Engineer: The surface in question is a mostly helical face of a GCN5-related N-acetyltransferase from Marinomonas, together with nearby loops and the C-terminal tail. The design to cover it is a 75-residue minibinder.

Target: MITWHCQAFSELANYTLYDLLKLRSDVFVVEQNCVFPDMDNLDTLPNTRHLFALQNNKVVAYVRLLAKGDCYPDHSSIGRVVVAQESRKDKLGHVLMTNAIKETLNLWPDSPIKIGAQSHLERFYQSHGFITVSEPYMEDGIEHYLMTRETEVSL

Starting binder: SEEEIEEAAERVTEFLERNKDLIKEAFAKQGKRLVSVAVGIDENGDIEIFFFYRDLATGKVDFEVLTIKKSEYLN

Folding the sequences together gives this model.
């Protein structure tokens, strides 16, 4: 059974905090071989929310939700989107993003969402209502687009 | 094949866009305002449709999922 949790930094149990940071490090730094400061001090901001899925008491999916003003002046943001390697066959990527958008809109209903998306994930984010708003740019050695999602997206 | 699955997902998306007013009306009859729709494909090739709505009684956003099995659309 998979359960979904959305917590501020101060609400995280020590072992949960360790598990979600380990998942981020194992995937972004180790698996993807991308050297960057994953723990960037945005994790501890009072409005930051850590959205994660538990299965068998382990974090199997994670995303970080940032309030308007904390990363982008006029947008909230969704980042650190990660699914544990052993759970990627369980449709968790789309479910994770769906829950991330739901929680973000409930937390900050008047704030559109902005992300710096790796360019190879553009179609994934487009399927969730994001629109590309920049030319490609390089960040941490990987090509990115800026993408935004309005609070209400028409069919 | 992978191409056939993506083509089916595109057809689902076009159907949803073509019928958006009817879908909005169906949700409205349940006291829900449709906010957006997302279409995804899982690793089994099943198509998942995520209907985002605002519950007008509570003001909260939530979603419903409709799953179309690969066996139902691939021929």
């Amino acid at each position: 059974m998979i359960t979904w949790h959305c917590q501020a930094f101060s609400e995280l149990a020590n072992y949960t905090l360790y598990d979600l940071l380990k998942l981020r490090s194992d995937v972004f730094v180790v698996e993807q071989n991308c050297v960057f400061p994953d723990m960037d001090n945005l994790d501890t901001l009072p409005n930051t929310r850590h959205l994660f899925a538990l299965q068998n008491n382990k974090v199997v999916a994670y995303v970080r939700l940032l309030a308007k003003g904390d990363c982008y002046p006029d947008h909230s943001s969704i980042g650190r989107v990660v699914v544990a390697q052993e759970s990627r066959k369980d449709k968790l990527g789309h479910v994770l993003m769906t829950n991330a958008i739901k929680e973000t809109l409930n937390l900050w209903p008047d704030s559109p969402i902005k992300i710096g998306a790796q360019s190879h994930l553009e179609r994934f984010y487009q399927s969730h209502g994001f629109i590309t708003v920049s030319e490609p740019y390089m960040e941490d050695g990987i090509e990115h687009y800026l993408m935004t999602r309005e609070t209400e997206v028409s069919l | 094949s992978e191409e056939e699955i993506e083509e089916a997902a595109e057809r689902v998306t076009e159907f949803l866009e073509r019928n958006k007013d009817l879908i909005k009306e169906a949700f409205a009859k349940q006291g829900k305002r449709l906010v957006s729709v997302a279409v995804g494909i899982d690793e089994n090739g099943d198509i998942e449709i995520f209907f985002f709505y605002r519950d007008l009684a509570t003001g909260k956003v939530d979603f419903e999922v409709l799953t179309i099995k690969k066996s139902e659309y691939l021929n």

Analyst: That surface mixes lysines, arginines and histidines with aliphatic and small polar side chains. Every structure and outcome here is a computed prediction, and none is a measurement.

Engineer: The first trial is K60N, in the binder's third strand. How does it fare?

Analyst: It is inferior by the score. The replacement removes a positive charge, but neither the start nor this variant can be placed reliably on the target, so contacts offer no explanation.

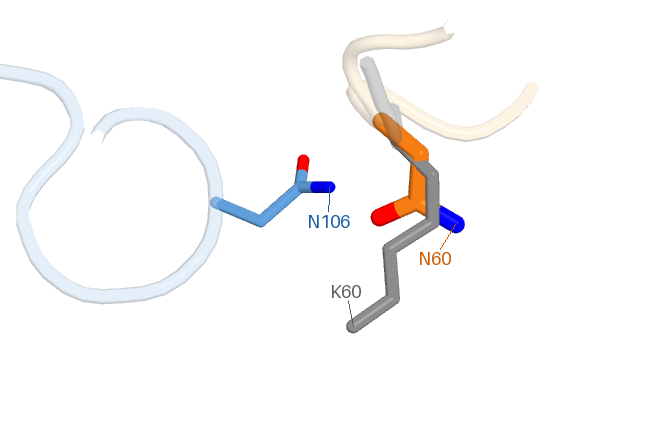
Binder replacement K60N near target N106, with the old side chain gray, the new one orange and the target blue. Throughout, dashed lines are the polar contacts of just the one model drawn; some don't hold up in repeat predictions, and the text doesn't count them.

Engineer: What about D42W, in a binder loop?

Analyst: Also inferior to the start. A small acid becomes a bulky aromatic, and the binder's placement stays uncertain.

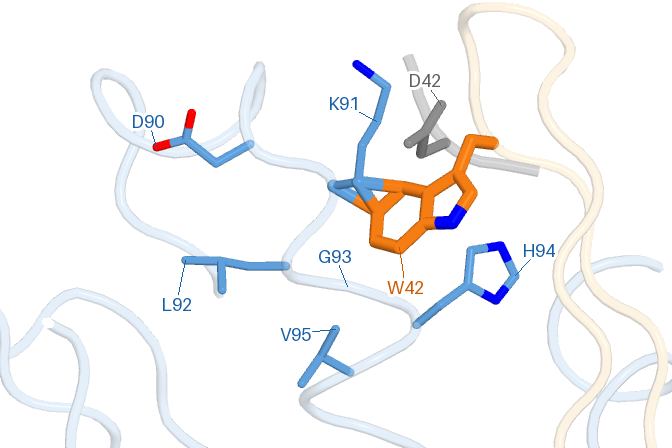
D42W with target residues D90 through V95.

Engineer: And A38N, in the first strand?

Analyst: The score is about level. The added amide yields no dependable pose, and the start remains the running best.

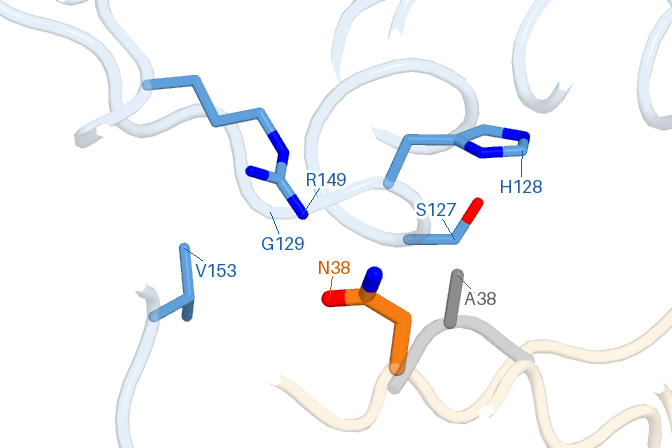
A38N with target S127, H128, R149 and V153.

Engineer: V35Y/F63Y puts tyrosines in the first and third strands.

Analyst: That pair is inferior by the score. With no trustworthy complex, I cannot blame either tyrosine individually.

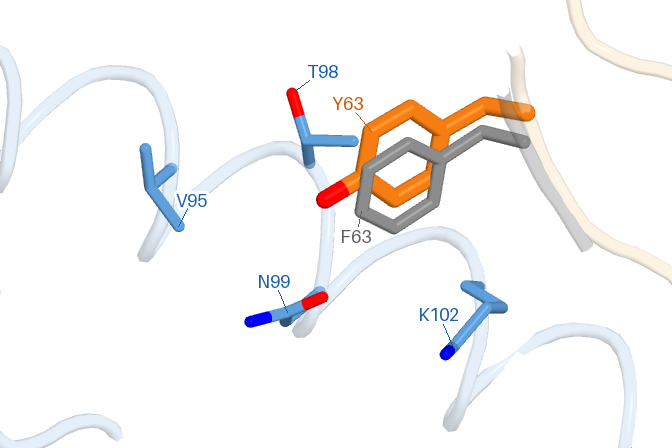
F63Y with target V95, T98, N99 and K102.

Engineer: How about S36A/E43D, in the first strand and a loop?

Analyst: Inferior again, so the start stands. One replacement removes a hydroxyl and the other shortens an acid, but the docking remains too uncertain to interpret.

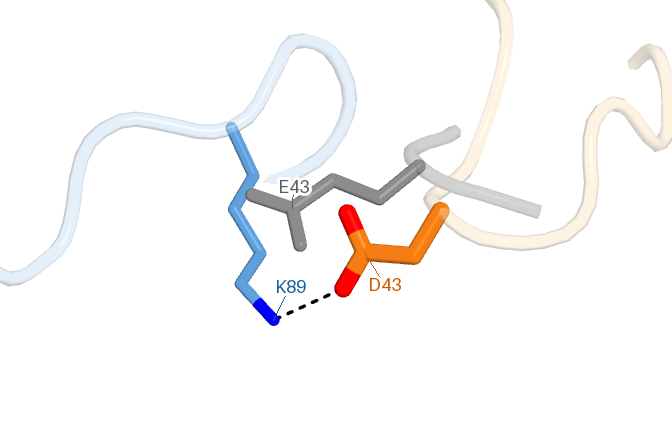
E43D near target K89, with the old binder laid onto the new pose.

Engineer: Next is E17R/G40P, in the first helix and the loop after the first strand.

Analyst: This is superior by the score and becomes the running best. A credible pose now appears, with binder P40 resting against target H94 and binder R17 grazing target L155. Proline restricts a backbone that glycine leaves flexible and offers a nonpolar ring, which may settle the loop on the histidine. The replacements come together, though, so neither earns the credit alone.

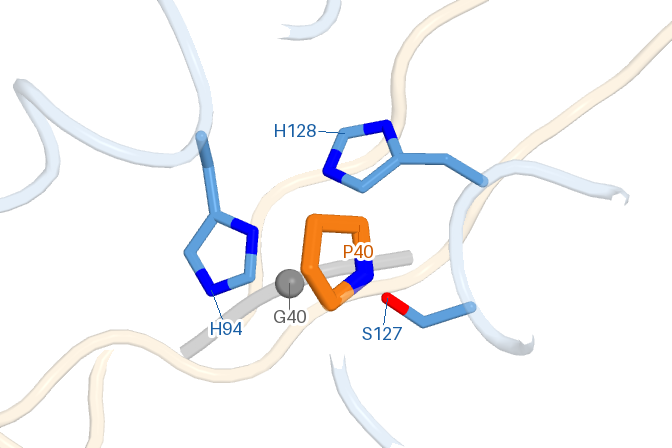
G40P with target H94, S127 and H128.

Engineer: With those carried forward, what does I41N do in the same loop?

Analyst: It roughly ties the running best and is not kept. Binder I41 only brushes target H94, whereas N41 hydrogen-bonds to it through the backbone. Binder P40 gains contact with target H128, and binder D42 and D46 form salt bridges with target K91, while binder E48 stops packing against that lysine. The rearrangement brings no clear net benefit.

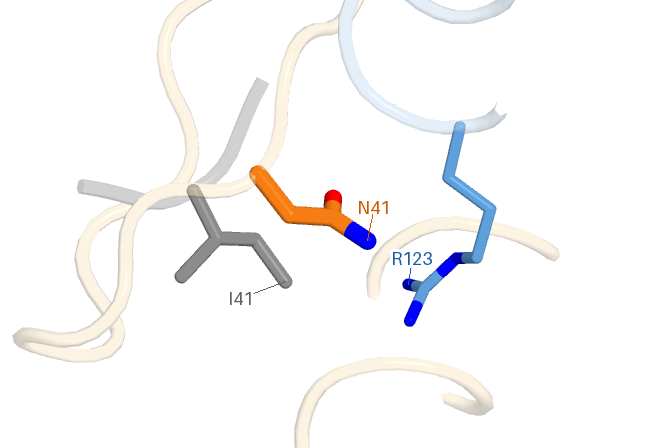
I41N with target R123.

Engineer: What happens with F63H, in the third strand?

Analyst: By the score it is inferior. Binder F63 lies against T98, N99 and K102 on a target helix, and with histidine the reliable pose disappears. That patch probably favors the larger, less polar phenyl ring, which can cover threonine's methyl group and lysine's hydrocarbon stem.

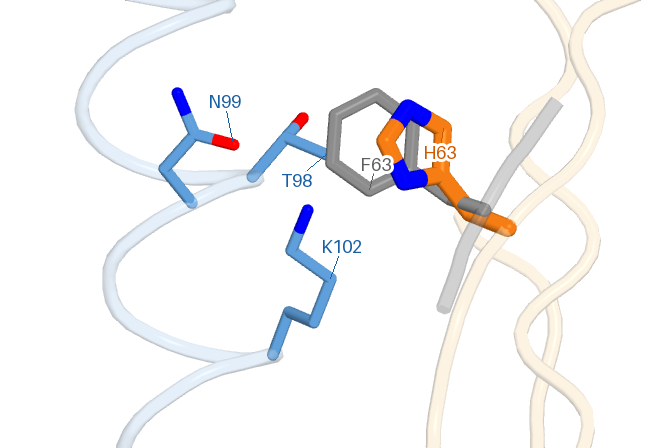
F63H with target T98, N99 and K102.

Engineer: A38N comes up again, now on top of E17R/G40P.

Analyst: Here it is superior by the score, and it is carried forward. Binder A38 hardly reaches target S127 and H128, while the longer N38 sits against H128. Binder F52 also gains contact with target K102. Since the same replacement was neutral earlier, its value seems to depend on the binder already having a settled position.

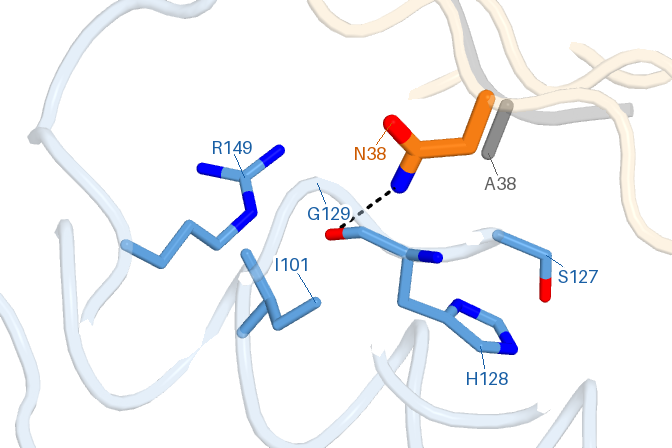
A38N with target I101, S127, H128 and R149.

Engineer: Then F52I, in the second strand?

Analyst: Far superior by the score, making it the new running best. Binder F52 contacts target T98, I101 and K102, whereas I52 keeps just T98. Elsewhere, however, binder S36 gains a hydrogen bond to the backbone of target V153, and binder V61 settles against target K102 and N106. My inference is that the ring props the surfaces apart, and a more compact hydrophobe lets the whole sheet seat better.

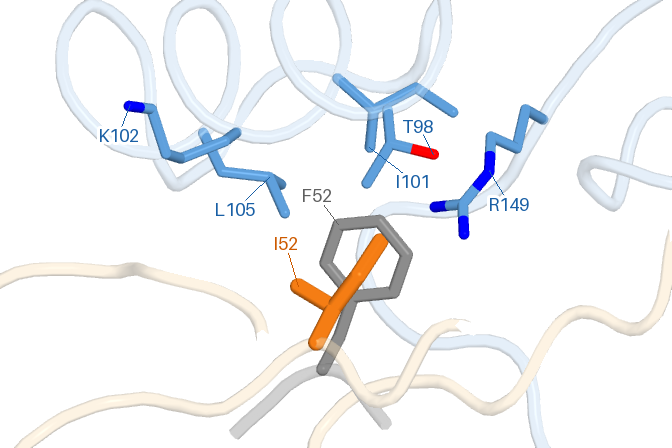
F52I with target T98, I101, K102 and L105.

Engineer: Back in the loop, how does I41M do?

Analyst: It comes out inferior. In the running best, binder I41 now has a backbone hydrogen bond to target H94, but M41 makes only glancing contact there. Methionine may shift the loop. Branching at the beta carbon is evidently not required, since asparagine supported that bond too.

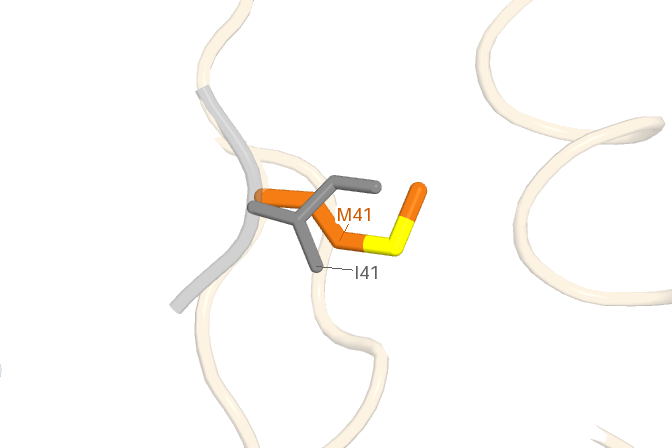
I41M, with no target residue close enough to be drawn.

Engineer: And E6I, in the first helix?

Analyst: The score puts it below the running best. Binder E6 forms a salt bridge with target R123, while I6 finds no consistent partner. Losing that charge pair is the likely cost.

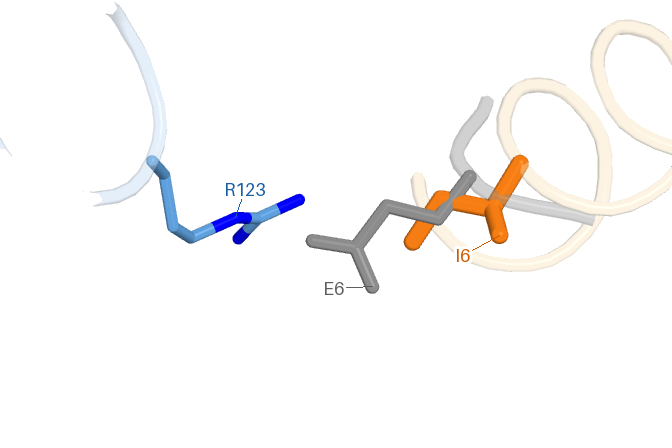
E6I with target R123.

Engineer: What of E48K/F63L, in the second and third strands?

Analyst: That variant is far inferior by the score. Binder E48 lies along target K91 and forms a salt bridge with it; K48, which like charge could repel, has no lasting target contact. Binder L63 keeps target T98 but loses the phenylalanine's reach to N99 and K102. The bond from binder S36 to target V153 also goes. Either replacement could hurt, and their shares cannot be separated.

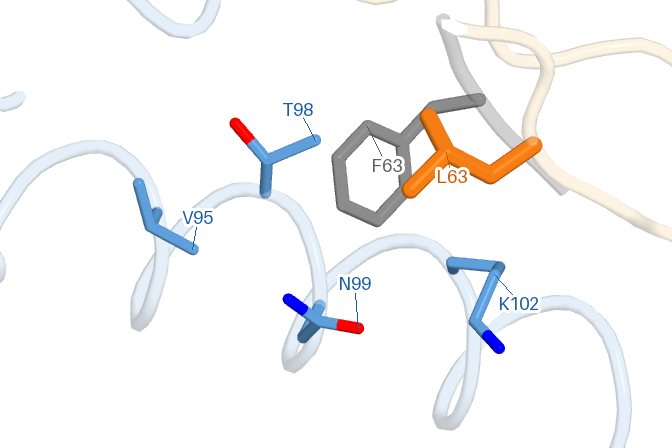
F63L with target V95, T98, N99 and K102.

Engineer: K60R keeps the positive charge in the third strand. What follows?

Analyst: Essentially no change in score, so lysine stays. Binder K60 skims target N106, R60 leans on it more fully, and binder R17 gains packing with target L155. These added contacts apparently count for little.

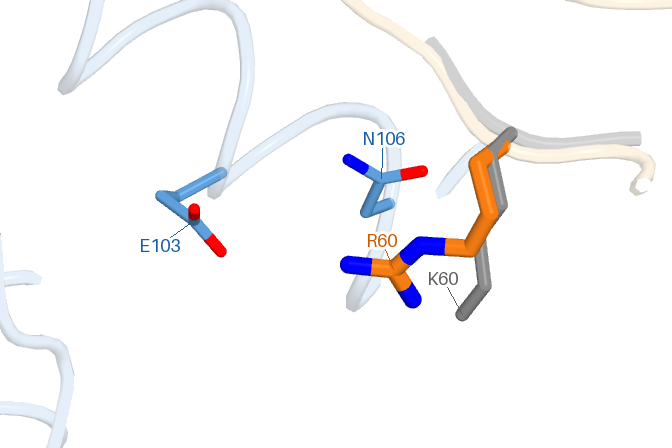
K60R with target E103 and N106.

Engineer: How does V35F fare, in the first strand?

Analyst: It is inferior by the score. Binder V35 rests on target E152 and makes a backbone-to-backbone hydrogen bond with target V153. F35 keeps E152 and adds target L105, but loses that bond. The ring plausibly pushes the strand away from the target's tail.

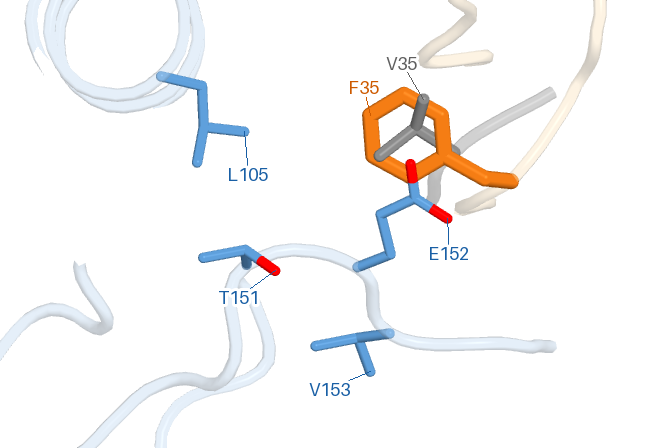
V35F with target L105, T151, E152 and V153.

Engineer: And V35L/V65L, in the first and third strands?

Analyst: Superior by the score, so both are kept. Binder L35 preserves the packing with target E152 and the backbone bond to V153. Binder L65 lies against target K91, which V65 scarcely reached. Leucine's extra length may improve the fit, though neither replacement is tested alone. The gain comes despite losing the bond from binder S36 to target V153 and the salt bridge from binder E48 to target K91, so neither looks indispensable.

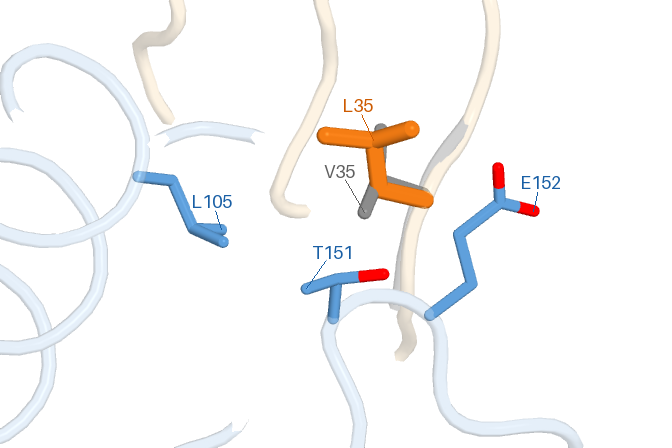
V35L with target L105, T151 and E152.

Engineer: What about V61A, in the third strand?

Analyst: It is about even with the running best and is not adopted. Binder V61 touches target K102, L105 and N106. A61 retains the L105 contact and the backbone hydrogen bond to N106, while binder R54 gains a hydrogen bond to the backbone of target L105. That may offset the lost packing.

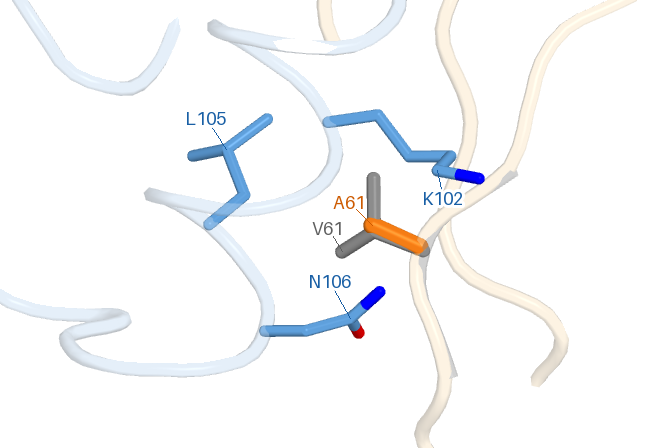
V61A with target K102, L105 and N106.

Engineer: Which design is best overall?

Analyst: The one carrying E17R/V35L/A38N/G40P/F52I/V65L. It is far superior to the start by the score, and its interface is predicted with confidence.

Final binder: SEEEIEEAAERVTEFLRRNKDLIKEAFAKQGKRLLSVNVPIDENGDIEIFFIYRDLATGKVDFELLTIKKSEYLN

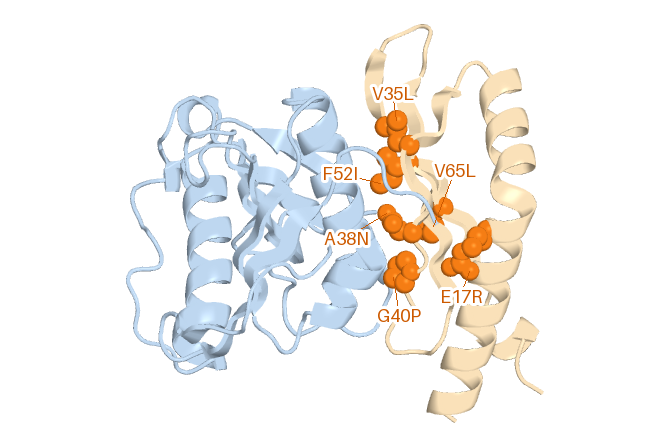
The whole final complex, with the target pale blue, the binder pale orange and side chains that differ from the start as orange spheres.

Engineer: So what does this target want from a binder?

Analyst: The predictions favor a nonpolar sheet face against the target helix running from K91 to N106. Binder F50 covers target H94, V95 and T98, binder I52 meets target T98 and I101, and binder F63 spans target T98, N99 and K102. Size matters by position: a compact hydrophobe suits binder position 52, a phenyl ring suits 63, and 61 accepts valine or alanine.

Near the start of that helix, the favored design sets binder P40 and the I41 backbone against target H94, with binder D42, E48 and L65 around target K91. Along the tail, an aliphatic residue at binder position 35 preserves backbone pairing with target V153. Polar partners complete the interface: binder S36 and N38 hydrogen-bond to target R149, binder R33 pairs with target E152, and the acid at binder position 6 pairs with target R123.

On the binder, the predictions argue against phenylalanine at 35 or 52, histidine at 63, methionine at 41, removing the acid at 6, and combining lysine at 48 with leucine at 63. They appear to reward how well the whole sheet seats more than how much any one side chain touches.